Engineer: Which surface of the target, an ABM domain-containing protein from Actinomycetes, does this nanobody cover?

Target: MAVVRTTRFQVDPEVVDEFLRRRAVMIDTLRQAFPGLVQARLARVDERTWVDTWLWESAEHVQAALGGAATIPAVPAAFELVSDAEAEQAEVVDAR

Starting nanobody: QVQLQESGGGSVQAGGSLKLSCAASGRTSRILYFGWFRQAPGQDREFVATIFLSNFIGYADSVKGRFTISRDNAKNTGYLQMNSLKPEDTAVYYCAAIVRTKDDEQSVDIYWGQGTQVTVSS

A model of the two together, with the target as the first chain:
Amino acid sequence: MAVVRTTRFQVDPEVVDEFLRRRAVMIDTLRQAFPGLVQARLARVDERTWVDTWLWESAEHVQAALGGAATIPAVPAAFELVSDAEAEQAEVVDAR
Amino acid sequence: QVQLQESGGGSVQAGGSLKLSCAASGRTSRILYFGWFRQAPGQDREFVATIFLSNFIGYADSVKGRFTISRDNAKNTGYLQMNSLKPEDTAVYYCAAIVRTKDDEQSVDIYWGQGTQVTVSS
Repeated sequence: MAVVRTTRFQVDPEVVDEFLRRRAVMIDTLRQAFPGLVQARLARVDERTWVDTWLWESAEHVQAALGGAATIPAVPAAFELVSDAEAEQAEVVDAR
Repeated sequence: QVQLQESGGGSVQAGGSLKLSCAASGRTSRILYFGWFRQAPGQDREFVATIFLSNFIGYADSVKGRFTISRDNAKNTGYLQMNSLKPEDTAVYYCAAIVRTKDDEQSVDIYWGQGTQVTVSS
């Protein structure tokens, strides 16, 4: 059963370009290391506030990635530029 | 050079609580990540919880709602509050940290503690 993880966070406007570069490296590395990441969509709410939505094939894929991402330095390097992150996970019940 | 020291392990009855600490020392500029892992005899090491500098937090499904991870950046210390403990939580608990050192601020490295035993009796 597919799941969506949504993270809302702040990024200082002065470091947005670097954050986007680090996020790209993180996603590329995660996809090479773990199956099941279908899509990652980053949206801007305002100059500082962002919502990042990651679609996974299953909750089990998320659990494997959470455990393994801990050992991939590109992951915390991307999150270094983020503050006040809040995440939630929801089951996908309809998609069109 | 960075060292991690876990503390707070021990024996408790089922339903009890323990709080683990992981203190980082040495030449750290920033600790980007604290993570807790555990390994029971004859089992593979498994992920328990993680907290990033950004306050992003993740939990293994088996501990969600019972364990709470936190960090104190002023003390370079991560914590794991373990409530409603079950016998299946019995394991050696390992702290991991991903650290940007003062010697090379362009790279980060992962460090592991030596582990602390948690035993939960029925």

Analyst: It covers a mostly nonpolar helical stretch from target Q63 to E80, plus the loop and strand that follow. Numbering is sequential along each chain, not by an antibody scheme. All structures and binding effects here come from computation, not measurement.

Engineer: Suppose the binder carries S54G+R100F. Does it become a poorer binder?

Analyst: Yes, a far poorer one by prediction, with no reliable pose. In the starting design, our incumbent, CDR2's S54 rests on target F79 and V82 and forms backbone hydrogen bonds with D84 and A85. CDR3's R100 makes a salt bridge to target E80, though it lies near the like-charged R22. Glycine may loosen the loop, and phenylalanine cannot make that bridge.

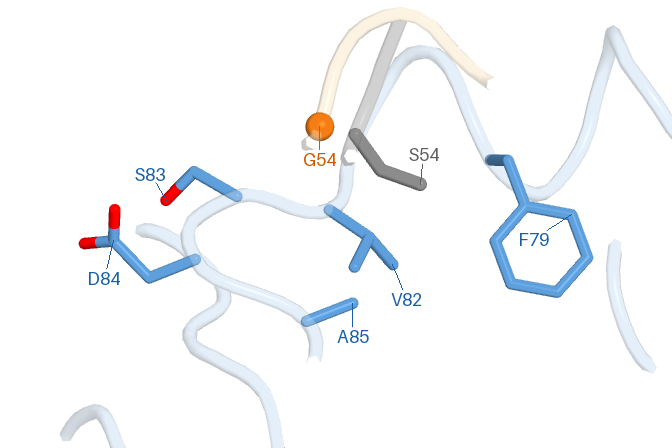
S54G is shown near target F79, V82, D84 and A85, with the old side chain gray, the new orange and target residues blue. Each close-up shows one of several predicted models, with close polar atoms joined by dashes; the text counts only contacts that most of the models share.

Engineer: How does S54T+N55H affect the bound state?

Analyst: It is predicted to be greatly destabilised, with no dependable placement. Binder N55 only grazes target A85, but S54 lies against the target's backbone. A branched threonine and a histidine ring may crowd this part of CDR2.

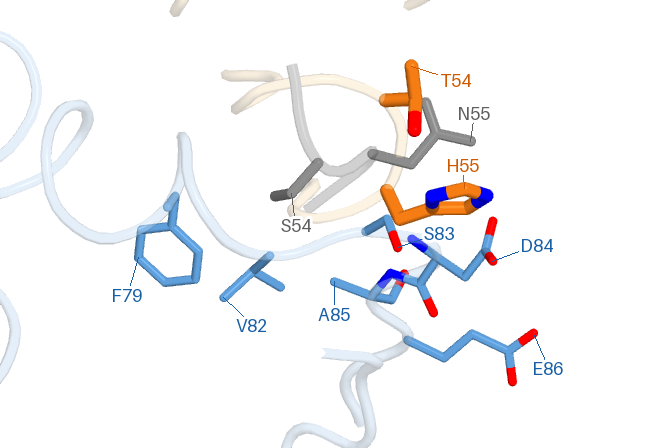
S54T+N55H is laid onto the earlier pose beside target F79 and V82 through E86.

Engineer: Summarise the binding consequence of S54R+F56I.

Analyst: Sharply reduced predicted binding, and no trustworthy pose. CDR2's F56 lies against target L66, F79 and A87. Isoleucine lacks its broad face, while arginine needs much more room than serine. Either could be responsible.

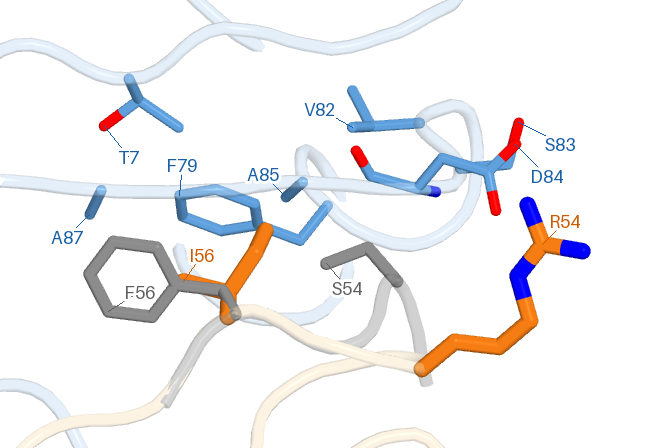
S54R+F56I is laid onto the earlier pose near target T7, F79, V82 and A87.

Engineer: Does I98F+R100Y weaken or strengthen binding?

Analyst: It weakens predicted binding severely, leaving the pose uncertain. CDR3's I98 sits against target P76, where a ring may be too bulky, and tyrosine gives up the salt bridge to target E80.

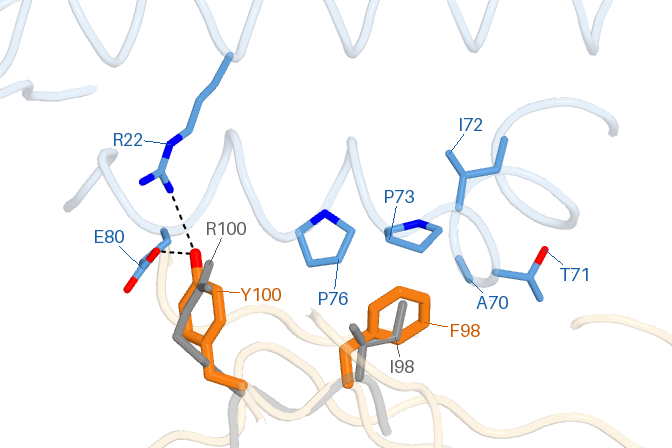
I98F+R100Y is shown with target R22, P73, P76 and E80.

Engineer: Relative to the incumbent, is Y33E+Y59H+R100L tighter or looser?

Analyst: Much looser in the prediction, with no settled pose. CDR1's Y33 covers target A70, an unpromising place for a charge. CDR2's Y59 bonds to target Q63 through its backbone, which histidine could also do. R100's bridge goes too, so the cause is unresolved.

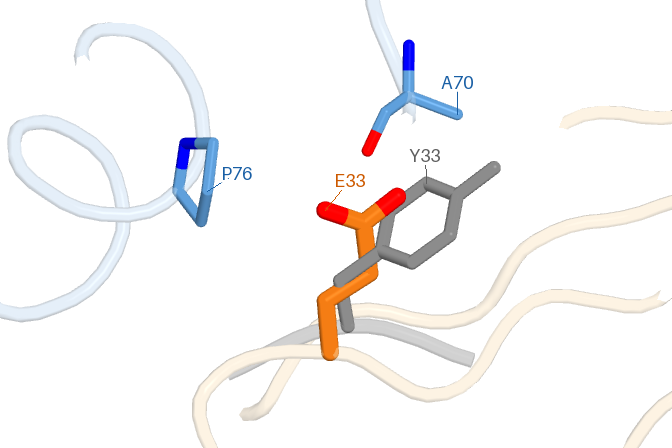
Y33E is shown beside target A70 and P76.

Engineer: Give me a call on L32V+Y33K: keep, cut, or indifferent?

Analyst: Cut; predicted binding worsens greatly and no convincing complex emerges. CDR1's L32 reaches target P76 and E80. Valine may fall short, while lysine brings a charge toward the nonpolar target A70.

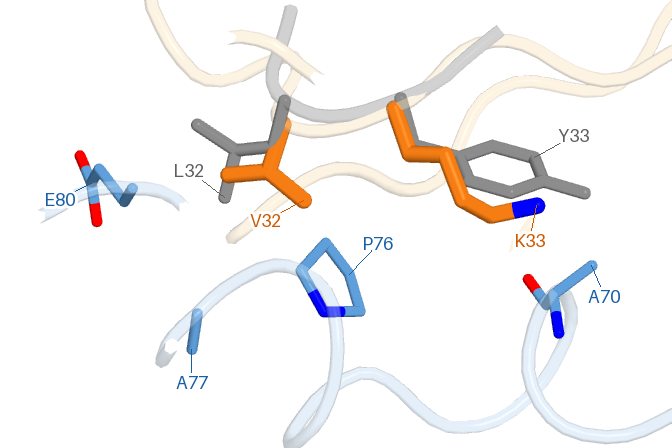
L32V+Y33K is laid onto the earlier pose near target A70, P76, A77 and E80.

Engineer: Would R30Y+N55L+R100N make a poorer binder?

Analyst: Yes, far poorer as modelled, again without a credible pose. Binder R30, in CDR1, and R100 both pair with target E80. Removing both charges seems a likelier cause than changing the peripheral N55.

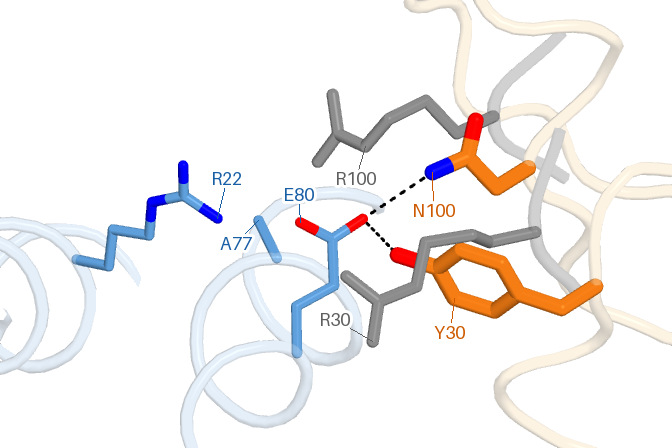
R30Y and R100N are shown around target R22, A77 and E80.

Engineer: How would you characterise the impact of G58N+I98V on the bound state?

Analyst: It is predicted to be stabilised, and this becomes the incumbent. CDR2's G58 has no steady contact, whereas asparagine hydrogen-bonds to target R5. The smaller V98 keeps target P76 and adds P73. Binder F56 gains target A85 and E86, although S54 loses its packing and its bond to D84. The new polar contact and a better fit may both help.

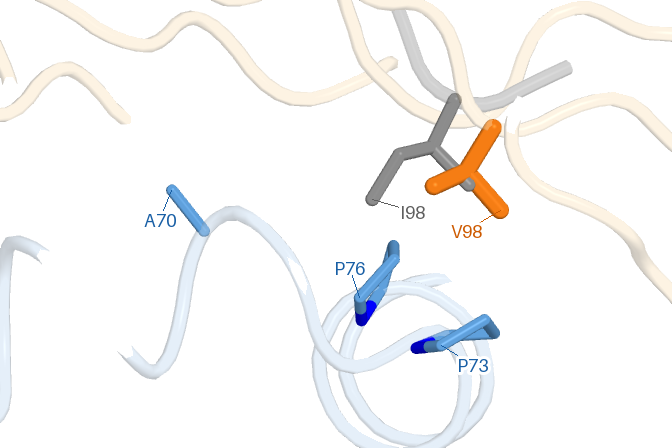
I98V is shown against target A70, P73 and P76.

Engineer: What is the binding consequence of L32R+N58W?

Analyst: Greatly reduced predicted binding, with no reliable placement. Tryptophan replaces the small polar partner of target R5 with a large ring, and arginine replaces the leucine on target P76. Crowding and misplaced charge are both plausible.

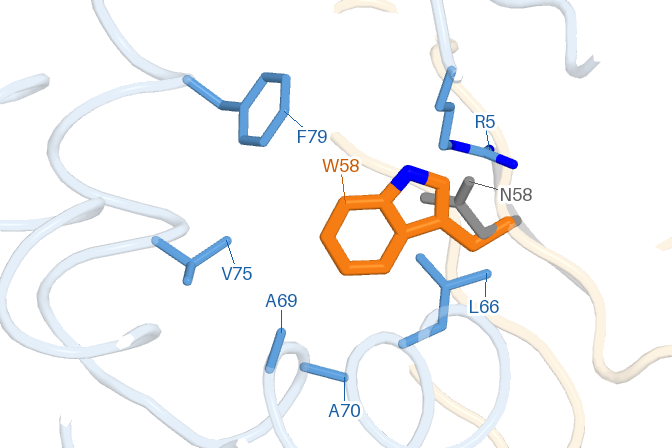
N58W is shown among target R5, L66, V75 and F79.

Engineer: Does F52Y+V108Y+I110T weaken or strengthen binding?

Analyst: It strengthens predicted binding, so all three mutations carry forward. CDR2's Y52 covers target V75, P76 and F79, just as phenylalanine does. In CDR3, Y108 keeps target P73 and adds A77, while T110 trades isoleucine's contact with target T71 for packing on A70 and a hydrogen bond to its backbone. Binder Y33 loses its own bond to that backbone. The CDR3 changes look the likelier contributors, but neither is isolated.

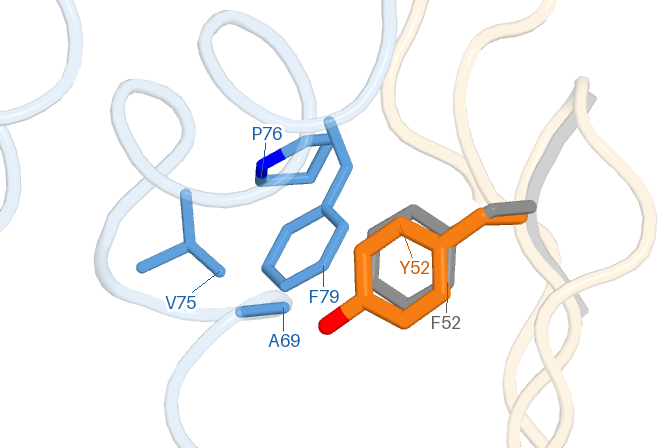
F52Y is shown against target A69, V75, P76 and F79.

Engineer: Is F56W+V98D+Y108L tighter or looser than the incumbent?

Analyst: Looser, by prediction. W56 touches target L66 and F79 but loses T7 and the stretch from A85 to A87. D98 loses target P73 and sets a charge against P76, while L108 touches both prolines instead of P73 and A77. Binder S54 regains its early contacts, but that apparently cannot compensate.

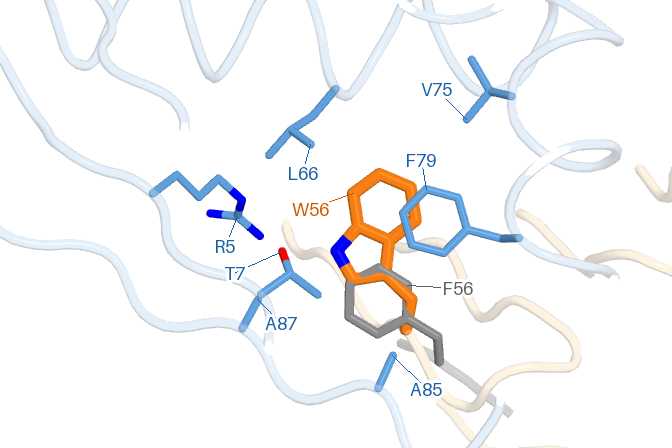
F56W is shown near target L66, F79, A85 and A87.

Engineer: Keep, cut, or indifferent on S54L+F56G?

Analyst: Cut; modelled binding falls steeply. Glycine loses all of F56's packing on target F79 and the neighbouring strands, and L54 merely brushes target E80 and V82. Binder N55 gains a hydrogen bond to the target's V82 backbone, probably a poor exchange for the ring.

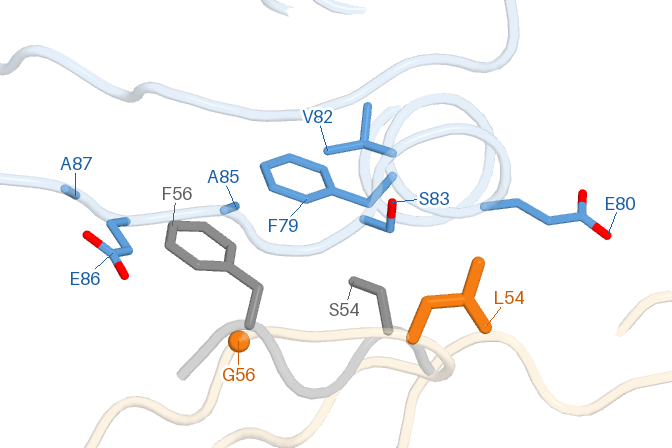
S54L+F56G is shown beside target F79, E80, V82 and A85 through A87.

Engineer: Suppose Y33L+L53Y is present. Is this a poorer binder?

Analyst: No, a better one in the prediction, and it is the new incumbent. L33 keeps the tyrosine's contacts with target A69 and P76 and adds A70, which binder V98 now also reaches. Leucine plausibly fits these small nonpolar residues more snugly. CDR2's position 53 has no steady target contact before or after, so contacts cannot explain any part it plays.

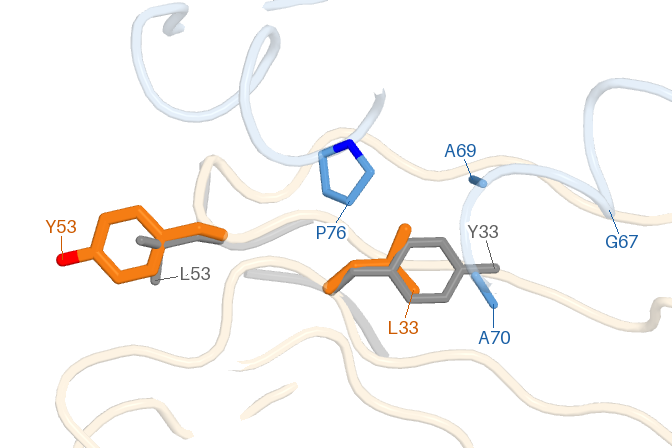
Y33L+L53Y is shown with target G67, A69, A70 and P76.

Engineer: What does L33Y+S54K+F56E do to the bound state?

Analyst: It is predicted to be heavily destabilised. The restored Y33 touches target T71 instead of A69. K54 reaches the target's E80 backbone, but E56 loses target E86 and A87 and puts a charge against F79. Binder F47 and N58 also come off target L66. Since tyrosine at 33 serves in earlier incumbents, I suspect mainly the CDR2 mutations.

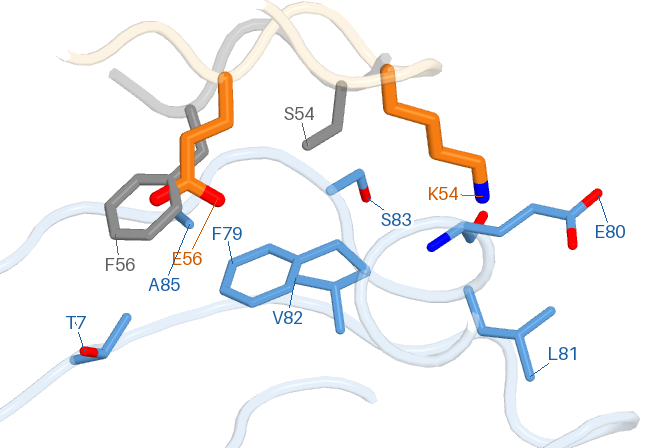
S54K+F56E is shown near target F79, E80, S83 and A85.

Engineer: Summarise the effect of L32R+Y52S+Y108L on binding.

Analyst: Much reduced predicted binding. R32 gains a salt bridge to target E80 but gives up P76 and A77. S52 loses the ring's contacts with target V75, P76 and F79, while L108 keeps A77 and adds P73. The lost nonpolar packing appears to outweigh the added charge pairing.

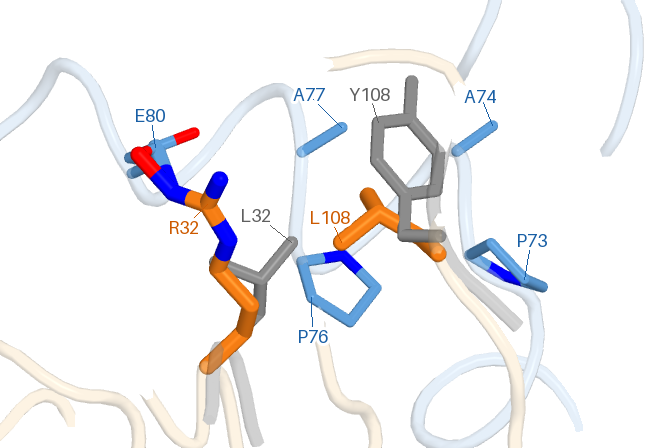
L32R and Y108L are shown with target P73, P76, A77 and E80.

Engineer: Does L32K+F56Y+N58S weaken or strengthen it?

Analyst: It weakens predicted binding. Y56 keeps the ring's packing and adds a hydrogen bond to target R5, and S58 preserves asparagine's contacts. K32 bridges to target E80 but leaves P76 and A77, while binder R30 loses its own bridge and L33 slips off target A70 and P76. That points toward the lysine, without isolating it.

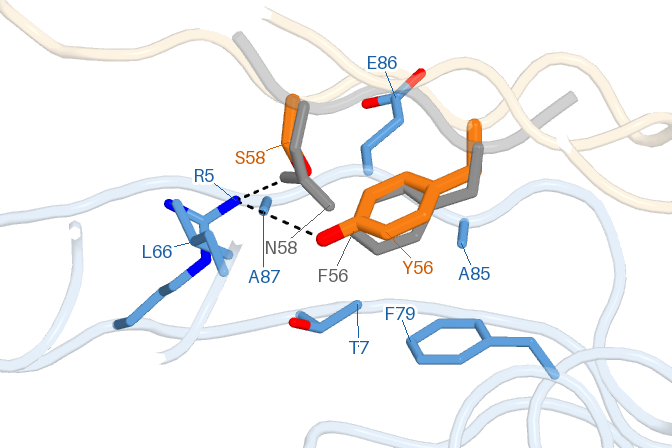
F56Y+N58S is shown near target R5, L66, F79 and A87.

Engineer: Against the incumbent, is Y52F+Y108P tighter or looser?

Analyst: Tighter as computed, so both are kept. F52 retains target V75, P76 and F79 and adds A69, and P108 sits on target P73 rather than A77. Dropping the hydroxyl may suit this nonpolar patch, and proline may stiffen CDR3. Phenylalanine's return also suggests that F52Y is not what drives the earlier gain.

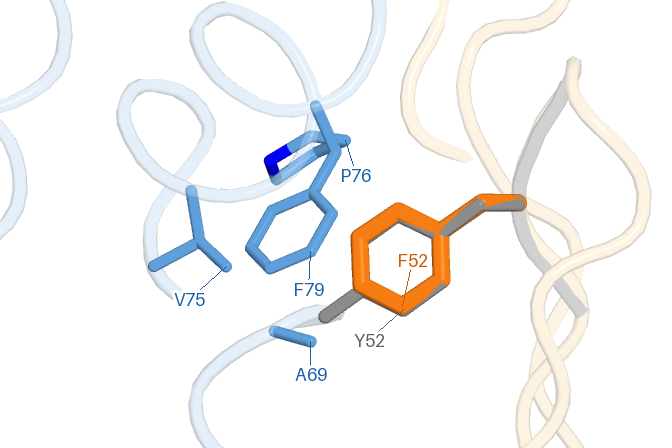
Y52F is shown against target A69, V75, P76 and F79.

Engineer: Which design is best overall?

Analyst: That one, carrying Y33L+L53Y+G58N+I98V+V108P+I110T. It is predicted to bind far better than the start, with a confidently modelled interface.

Final nanobody: QVQLQESGGGSVQAGGSLKLSCAASGRTSRILLFGWFRQAPGQDREFVATIFYSNFINYADSVKGRFTISRDNAKNTGYLQMNSLKPEDTAVYYCAAVVRTKDDEQSPDTYWGQGTQVTVSS

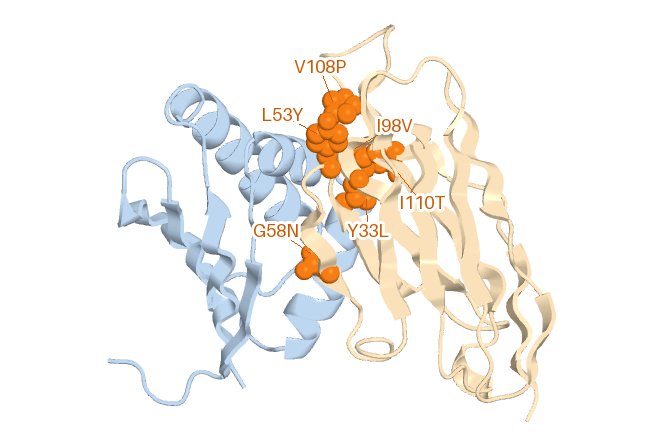
The final complex shows the target in pale blue, the binder in pale orange and the side chains that differ from the start as orange spheres.

Engineer: So what does this target want from a binder?

Analyst: The predictions favor nonpolar coverage of its helical face. Binder L32, L33, V98 and P108 cover target A69, A70, P73, P76 and A77, and the rings of F52 and F56 flank target F79. Framework F37 and F47 cover the region around target L66 and G67.

Around that core, they favor arginines at binder 30 and 100 for target E80, a small polar residue at 58 for target R5, T110 for the target's A70 backbone, and framework D61 for target Q63.

They argue against charges at binder 32, 33, 56 or 98, stripping the rings from 52 or 56, tryptophan at 56 or 58, and replacing S54. Every trial combines mutations, so these preferences are inferences rather than isolated effects.